The target is the formate hydrogenlyase regulator HycA from Rouxiella aceris: MSTLNDLVAQSEYIADKKCRLENQWHSYHSTLIRAVTLSNKKINHQFTCSIDNDIRFKLFNHFTVCIHLDNGFYNQNIAYRINLNDASEDEQFLTFAHATLDENNKIDEQIDINNQQEIFQHYLNKIQPIYQCIFDALQSKQPITPALKKLLNSI

The starting binder is an antibody Fv with heavy and light variable domains: VH: QVQLVQSGAEVKKPGASVKVSCKASGYTFTDYDTHWVRQAPGQGLEWMGETSTFLDDITYNEKFKGKATMTRDTSTSTAYMELSSLRSEDTAVYYCTILSQREYRLEYWGQGTLVTVSS VL: DIVMTQTPLSLSVTPGQPASISCRSSQSLLLSFDLNELEWYLQKPGQSPKLLIYKGSNRESGVPDRFSGSGSGTGFTLKISRVEAEDVGVYYCFQLLKHPFTFGGGTKLEIK

Predicted structure:
């Protein structure tokens, strides 16, 4: 009886913690998709789908960004990845940024997960180096893909 | 308790302008976006635009660009919509309504302001 | 623009009987997981619109449980399990996924 009581209490604690983290990821997921959808023409982002909890955006009708909560029972790490090829061909995702998710409704310990403006600005800060790299390559008439790969390898 | 109180009914001549107010109480005014909705007599609802704290801007339905001007006064918790160069087709009830950035739904509506444009 | 199409345009229902109103969108309203940016409103005669259902299927506080919303993507349904006299008015669906936000054309509910 005492061992069963201990396991029941531990089970409730573990399940509650996991559920809170999942709910926070779901809040981030919907908030970011909504923010990007309202701005899609302004920044050339289009939401395409969610696959296995991931968020996918198409940039300039070519690049695919994949935002992924790392696998694991209680993982708090978000990875921001980009595929430089058309996603319908060769799916090679390269990581360009990270963030942390916590049970206190925060991204990177400071960004309120329920504040759409803060979440959108946080994402813009993550993606801005990609835009800058493409912009600089075009201005200097250099190949874009090698420039992006060099940027991503230095991260 | 959240309340939106709109200014009273207006009767205007063609070519005039009108400014409808929407005073908010019972919430933190800056946590909400204000939306405007039109209903012509015997007709359905039509979204006119919003003042959004998200993007820090005003978004108009293209149909009303140049006709409507939306502004806010946070010190008085009041939203405004001005209609210019009024025509008989602008006769309608105009509603203000608010959207919470956290709940993301149009929860509360003003009582409506009838604007009548006649010669 | 996302076009919202409601059917029927009007509906006469005997009190105590069910009613069903359909709304179709020209584009998917699915935002995330099972969350659709679709709302239902009732406008009673002489009154402002009142929110009934948000995010496709969630009842707003104070709305009787005889109202339910269902559907996803491009097709949505509002059901009233037992129509009462106070349910008379015009019902609207509304999308808030993309600007400009758009209403359906409305469905007038009357008592037979």
């Amino acid at each position: 009886m005492s061992t069963l009581n201990d396991l029941v209490a531990q089970s409730e604690y573990i399940a509650d913690k996991k559920c809170r983290l999942e709910n926070q990821w779901h809040s981030y997921h919907s908030t970011l998709i909504r923010a990007v959808t309202l701005s899609n023409k302004k920044i050339n982002h289009q939401f395409t789908c969610s696959i296995d909890n991931d968020i996918r955006f198409k940039l300039f009708n070519h690049f695919t960004v994949c935002i992924h909560l790392d696998n694991g029972f209680y993982n708090q790490n978000i990875a921001y990845r980009i595929n430089l090829n058309d996603a319908s061909e060769d799916e090679q995702f390269l990581t360009f940024a990270h963030a942390t998710l916590d049970e206190n409704n925060k991204i990177d310990e400071q960004i309120d997960i329920n504040n759409q403006q803060e979440i959108f600005q946080h994402y813009l800060n993550k993606i801005q180096p990609i835009y800058q790299c493409i912009f600089d390559a075009l201005q200097s008439k250099q190949p874009i893909t090698p420039a992006l790969k060099k940027l991503l390898n230095s991260i | 308790q959240v309340q939106l109180v709109q200014s009273g009914a207006e009767v205007k001549k063609p070519g005039a302008s009108v400014k409808v107010s929407c005073k908010a109480s019972g919430y933190t005014f800056t946590d909400y976006d204000t939306h405007w909705v039109r209903q012509a007599p015997g007709q359905g609802l039509e979204w006119m635009g919003e003042t959004s704290t998200f993007l820090d801007d005003i978004t108009y339905n293209e149909k009303f660009k140049g006709k409507a001007t939306m502004t806010r006064d946070t010190s008085t918790s009041t939203a405004y919509m001005e209609l210019s160069s009024l025509r008989s087709e602008d006769t309608a009830v105009y509603y203000c309504t608010i959207l919470s950035q956290r709940e993301y739904r149009l929860e509360y509506w003003g009582q409506g302001t009838l604007v009548t444009v006649s010669s | 623009d996302i076009v919202m199409t409601q059917t029927p345009l009007s509906l006469s229902v005997t009190p105590g009987q069910p009613a069903s109103i359909s709304c179709r969108s020209s584009q998917s309203l699915l935002l995330s997981f099972d969350l659709n940016e679709l709302e239902w409103y009732l406008q009673k005669p002489g009154q402002s619109p009142k929110l009934l259902i948000y995010k496709g299927s969630n009842r707003e506080s104070g709305v009787p449980d005889r109202f339910s919303g269902s559907g996803s993507g491009t097709g949505f349904t509002l059901k009233i399990s037992r129509v009462e006299a106070e349910d008379v008015g015009v019902y609207y669906c509304f999308q808030l996924l993309k600007h400009p936000f758009t209403f359906g054309g409305g469905t007038k509910l009357e008592i037979k």

The site is mostly helical. The light chain lies along the target helix carrying His26, His29, Arg34, Thr37 and Leu38. The heavy chain meets the same helix, reaches Lys42, and also covers a patch that includes Asp112, Gln116 and Phe120.

Antibody residues are marked heavy or light, and are numbered sequentially along each chain. All structures and binding effects here are model predictions, so experiments might show something different. Each substitution is made on the working design, the best one so far, which begins as the starting Fv.

## Design 1: light E37A

Light Glu37, in CDR-L1, forms a salt bridge with target Arg34. What happens when alanine takes its place?

Result: Predicted binding is weaker, so Glu37 stays. Alanine has no steady contact with the target, and light Phe33 trades its contact with target Asn53 for one with Trp25. The likely cost is that Arg34 loses its negatively charged partner.

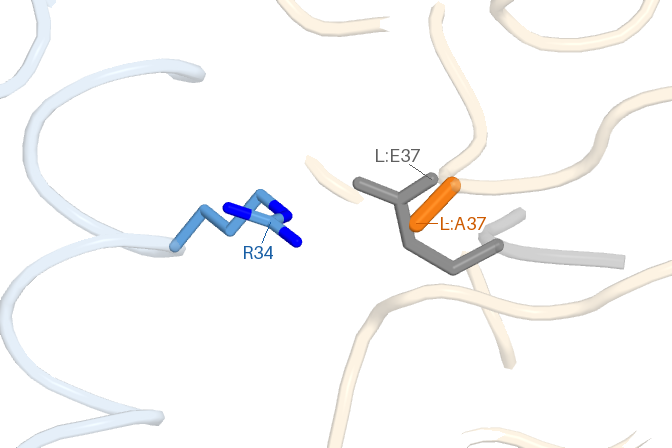
Light E37A is shown with the old side chain in gray, the new one in orange and target Arg34 in blue. Only one of the repeated predictions is pictured each time, with dashes for its possible hydrogen bonds; some don't hold up in repeat predictions, and the text doesn't count them.

## Design 2: light S32G

In the same loop, light Ser32 hydrogen-bonds to target His29 and rests against Ser30. How does glycine fare here?

Result: The design is predicted to bind more weakly and is set aside. Glycine only grazes target Ser50, and neighboring light Leu31 loses touch with target Ser30. Removing the serine side chain probably costs both a polar anchor and some of the loop's rigidity.

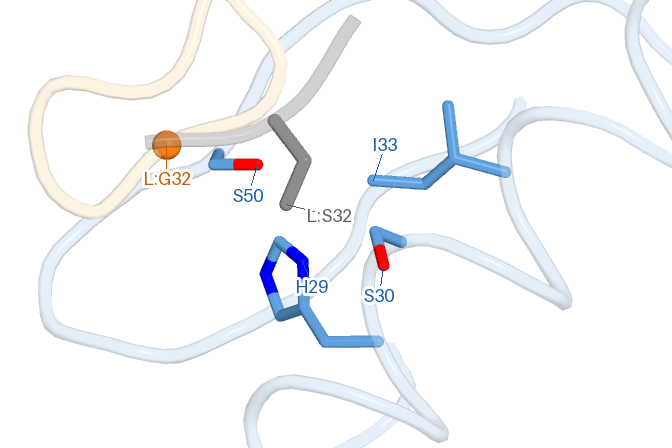
Light S32G is shown with target His29, Ser30, Ile33 and Ser50.

## Design 3: light F33P

The ring of light Phe33, also in CDR-L1, lies against target His26, His29 and Asn53. What does proline do in this position?

Result: Predicted binding is far weaker, and Phe33 is retained. The modelled placement is too uncertain for new contacts to be read. Proline removes the aromatic face and restricts the backbone, and either change could unsettle the loop.

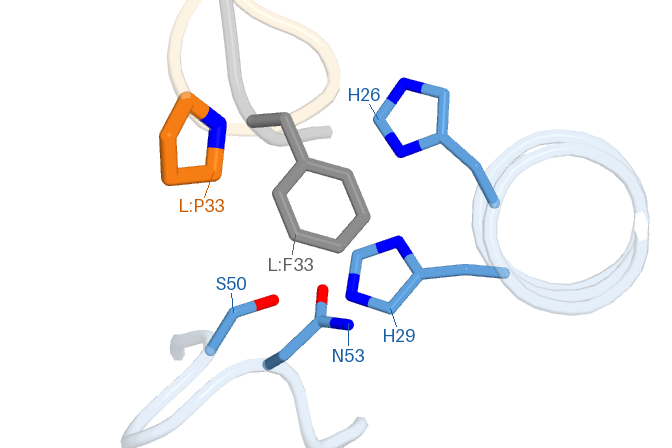
Light F33P is shown with target His26, His29, Ser50 and Asn53.

## Design 4: light F33Y

Tyrosine adds a hydroxyl to the light Phe33 ring, beside target His26, His29 and Asn53. How does the prediction respond?

Result: Predicted binding is about the same, and the working design keeps phenylalanine. Tyrosine preserves the ring's contacts and adds hydrogen bonds to target Trp25 and Asn53, while heavy Phe54 loses contact with target Ala35 and Leu38. These changes may cancel, or the new bonds may simply replace bonds to water.

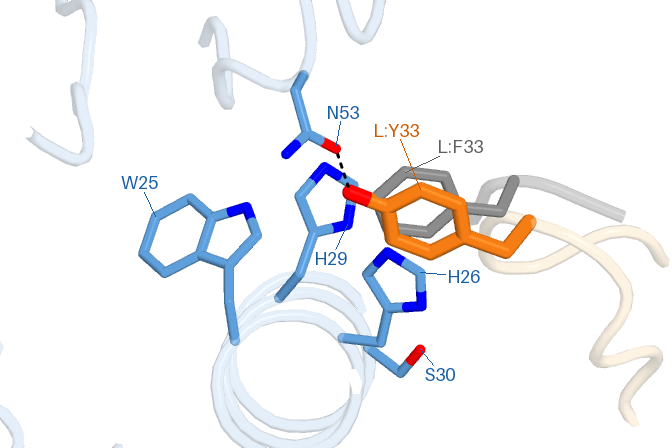
Light F33Y is shown with target Trp25, His26, His29, Ser30 and Asn53.

## Design 5: light L97F

Light Leu97, in CDR-L3, sits against target Thr37. What follows from swapping its branched side chain for an aromatic ring?

Result: Predicted binding is stronger, and light L97F joins the working design. Phenylalanine still meets Thr37, although light Lys98 no longer does, and heavy Leu55 gains a backbone hydrogen bond to target Gln117. The broader ring may cover the helix more fully or shift how the Fv sits, but the contacts do not settle which.

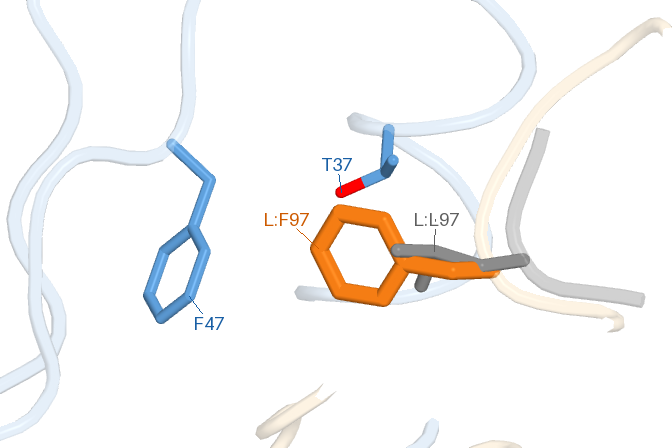
Light L97F is shown with target Thr37 and Phe47.

## Design 6: light F33K

In the updated working design, light Phe33 touches target His26 and His29. How does a flexible, positively charged lysine compare?

Result: Lysine weakens predicted binding and is not kept. It only brushes His26, and light Ser32 loses its hydrogen bond to target His29 and its contact with Ser30. Light Phe97 picks up target Phe47, which evidently does not compensate. A flat ring probably suits the histidines better and helps hold the neighboring serine in place.

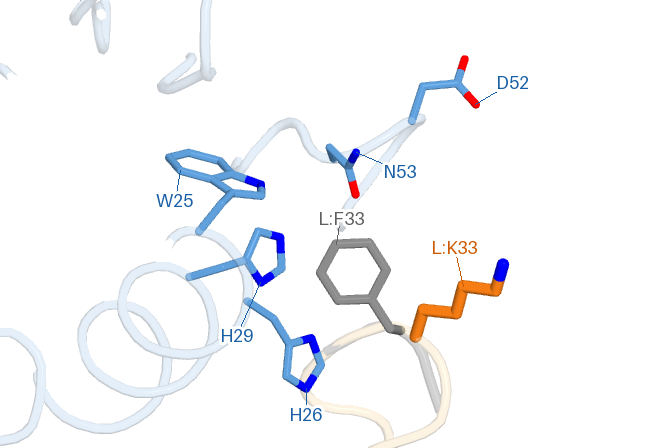
Light F33K is shown with target Trp25, His26, His29, Asp52 and Asn53.

## Design 7: heavy F54V

Heavy Phe54, in CDR-H2, nestles among target Ala35, Leu38, Gln116, Gln117 and Phe120. What is the effect of a smaller hydrophobic residue, valine?

Result: There is little change in predicted binding, and Phe54 stays. Valine reaches only Gln116, while heavy Leu55 loses its backbone hydrogen bond to target Gln117 and its contact with Phe120. The contacts do not explain why this is tolerated, a reminder that a well-surrounded residue need not be essential.

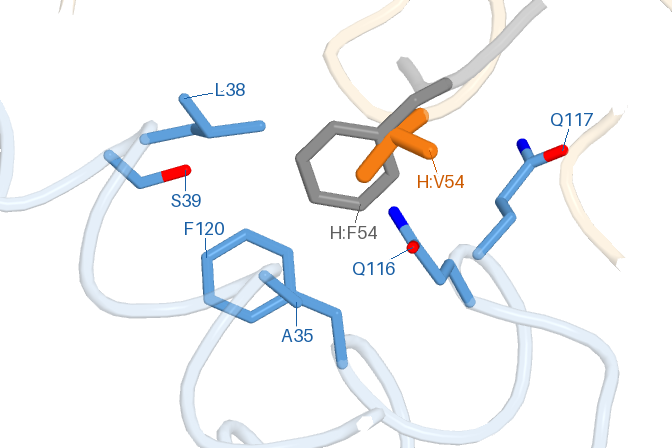
Heavy F54V is shown with target Ala35, Leu38, Ser39, Gln116, Gln117 and Phe120.

## Design 8: heavy Y104G

Heavy Tyr104, in CDR-H3, leans on target Arg34. What happens with glycine, which has no side chain?

Result: Binding is predicted to be weaker, so the working design is unchanged. Glycine makes no lasting target contact, and the backbone hydrogen bond from heavy Leu55 to target Gln117 disappears. The substitution likely leaves a gap beside Arg34 and may loosen the loop.

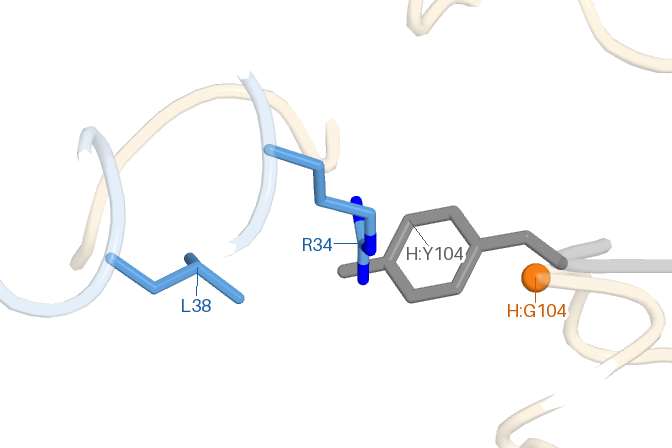
Heavy Y104G is shown with target Arg34 and Leu38.

## Design 9: light H99E

Light His99, in CDR-L3, rests on target Leu38. How does glutamate behave there?

Result: Predicted binding weakens, and His99 remains. Glutamate hardly reaches Leu38. Heavy Leu55 also loses its backbone hydrogen bond to target Gln117, and heavy Arg102 its contact with target Asn114. A carboxylate, which prefers water or polar partners, is probably a poor match for the nonpolar leucine.

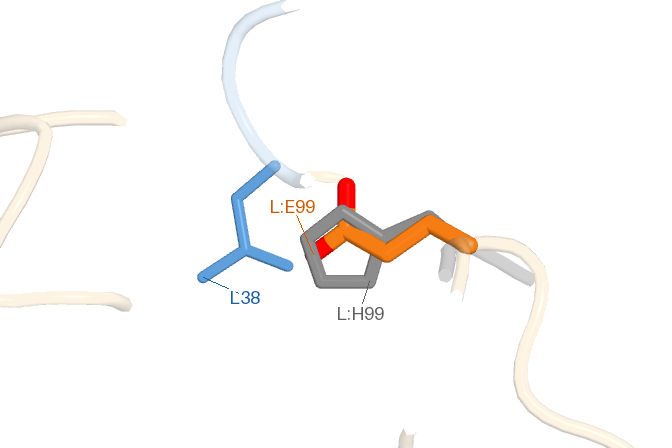
Light H99E is shown with target Leu38.

## Design 10: light F101L

Light Phe101, also in CDR-L3, presses against the same target Leu38. What does exchanging its ring for leucine do?

Result: The exchange gives weaker predicted binding and is dropped. Leucine has no steady target contact, and the other contacts are unchanged. It seems to be too short to reach Leu38, despite being hydrophobic.

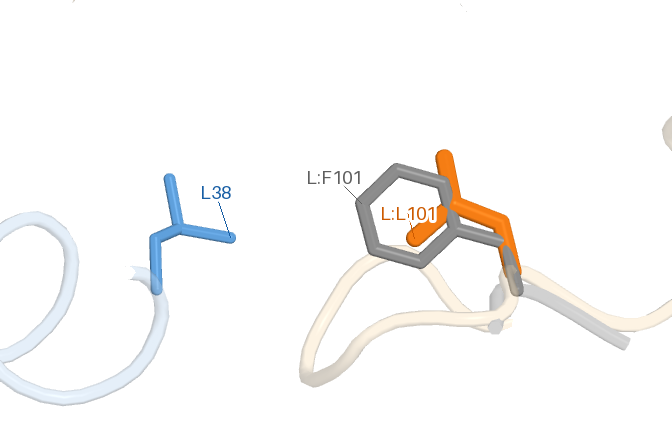
Light F101L is shown with target Leu38.

## Design 11: light F101I

Isoleucine branches closer to the backbone than leucine. How does it fare in place of light Phe101, against target Leu38?

Result: Predicted binding is again weaker than that of the working design, which keeps Phe101. Isoleucine finds no stable hold on the target. Heavy Tyr104 now touches Leu38, while heavy Leu55 loses its backbone hydrogen bond to target Gln117. Both aliphatic substitutions suggest that the ring's reach and shape matter here.

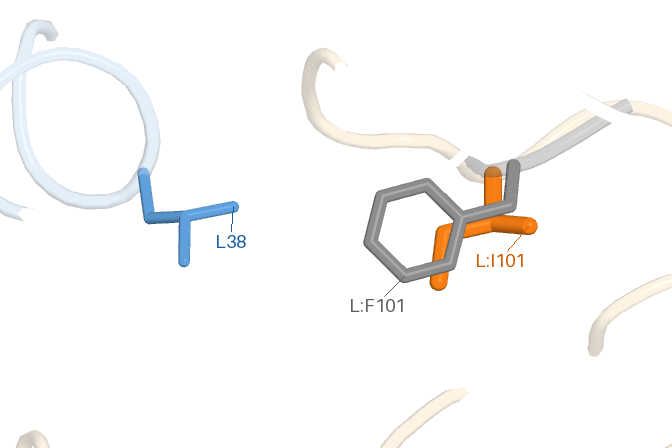
Light F101I is shown with target Leu38.

## Design 12: light F33S

What if a small, polar serine replaces light Phe33, whose ring meets target His26 and His29?

Result: The predicted interaction is weaker, and the substitution is discarded. Serine makes no steady target contact. Light Ser32 loses its hold on target His29 and Ser30, although light Phe97 gains target Phe47 and light Lys98 regains target Thr37. Of the replacements at light position 33, only tyrosine maintains predicted binding, which points to the aromatic ring as the useful feature.

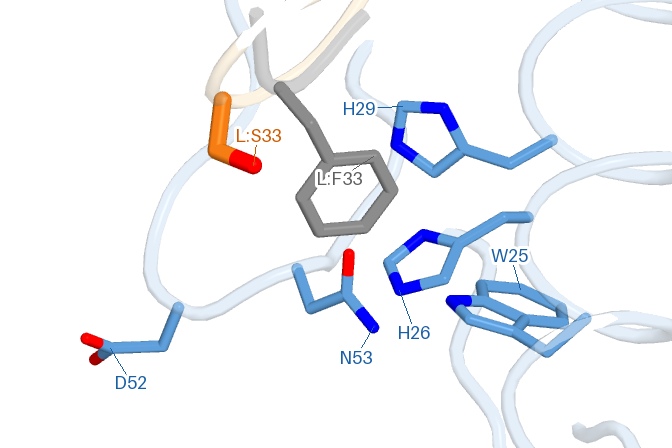
Light F33S is shown with target Trp25, His26, His29, Asp52 and Asn53.

## Design 13: heavy Y104L

Heavy Tyr104 lies against target Arg34. What happens when it becomes leucine?

Result: Leucine makes predicted binding stronger, and heavy Y104L enters the working design. It keeps the Arg34 contact and adds target Gln116. Heavy Leu55 now meets target Ser39 and Lys42, and heavy Asp57 nestles against Lys42. Light Lys55 no longer sits near the similarly charged target Arg34. Meanwhile, heavy Leu55 loses its backbone hydrogen bond to target Gln117, and heavy Arg102 its contact with target Asn114.

Unlike glycine, leucine still provides nonpolar bulk beside Arg34. Being more compact than tyrosine, it may let the Fv settle closer with less charge repulsion.

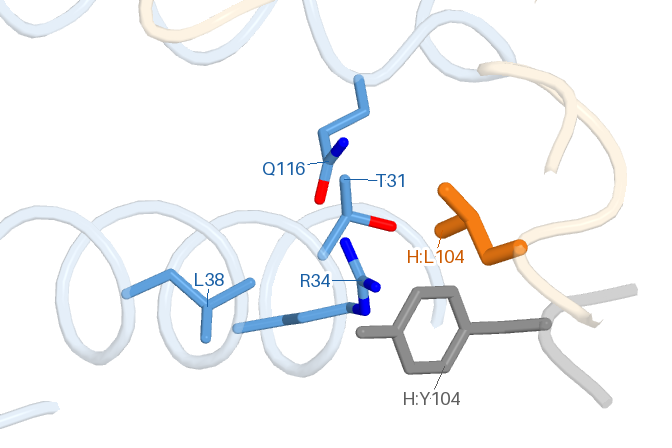
Heavy Y104L is shown with target Thr31, Arg34, Leu38 and Gln116.

## Design 14: light L35V

Light Leu35, in CDR-L1, only skims target Ser30. What difference does valine make?

Result: Predicted binding is essentially unchanged, so Leu35 stays. Valine makes firmer contact with Ser30, but this small patch apparently contributes little.

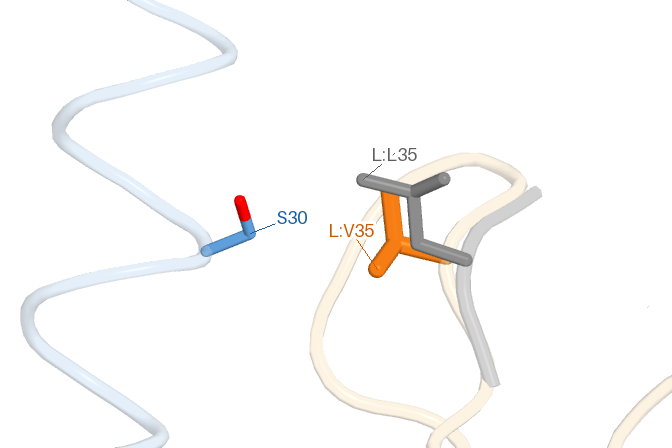
Light L35V is shown with target Ser30.

## What the predictions favor

The best design carries light L97F and heavy Y104L. Its predicted binding is far stronger than that of the starting Fv, and its interface is modelled with confidence.

Its sequence is: VH: QVQLVQSGAEVKKPGASVKVSCKASGYTFTDYDTHWVRQAPGQGLEWMGETSTFLDDITYNEKFKGKATMTRDTSTSTAYMELSSLRSEDTAVYYCTILSQRELRLEYWGQGTLVTVSS VL: DIVMTQTPLSLSVTPGQPASISCRSSQSLLLSFDLNELEWYLQKPGQSPKLLIYKGSNRESGVPDRFSGSGSGTGFTLKISRVEAEDVGVYYCFQLFKHPFTFGGGTKLEIK

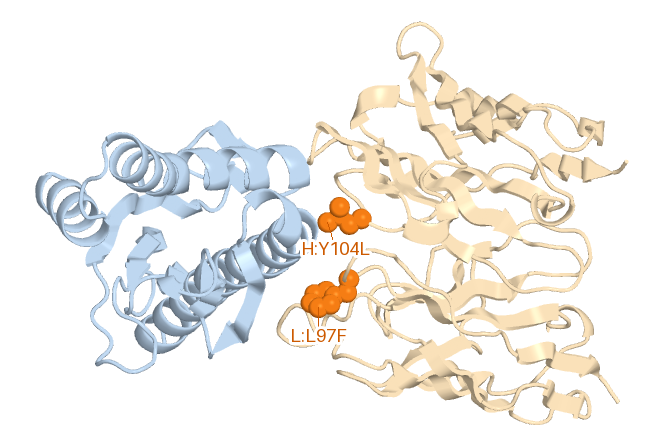
The final complex is shown with the target in pale blue, the binder in pale orange and the side chains changed by light L97F and heavy Y104L as orange spheres.

Along the target helix, the predictions favor an aromatic ring at light 33 against His26 and His29, with a hydrogen-bonding serine at light 32. Target Arg34 is best served by an acidic partner at light 37 and a medium-sized hydrophobic residue at heavy 104. Around target Thr37 and Leu38, rings are preferred: phenylalanine at light 97 and 101, and histidine at light 99.

The best design also retains salt bridges from heavy Asp57 to target Lys42 and from heavy Arg102 to target Asp112, and heavy Gln101 hydrogen-bonds to target Gln116 and Gln117, though no substitution tests these positions. Heavy 54 and light 35 tolerate valine without benefit.

The predictions disfavor glycine at light 32 or heavy 104, alanine at light 37, glutamate facing target Leu38, and leucine or isoleucine at light 101. They also disfavor giving up the aromatic ring at light 33, above all for proline.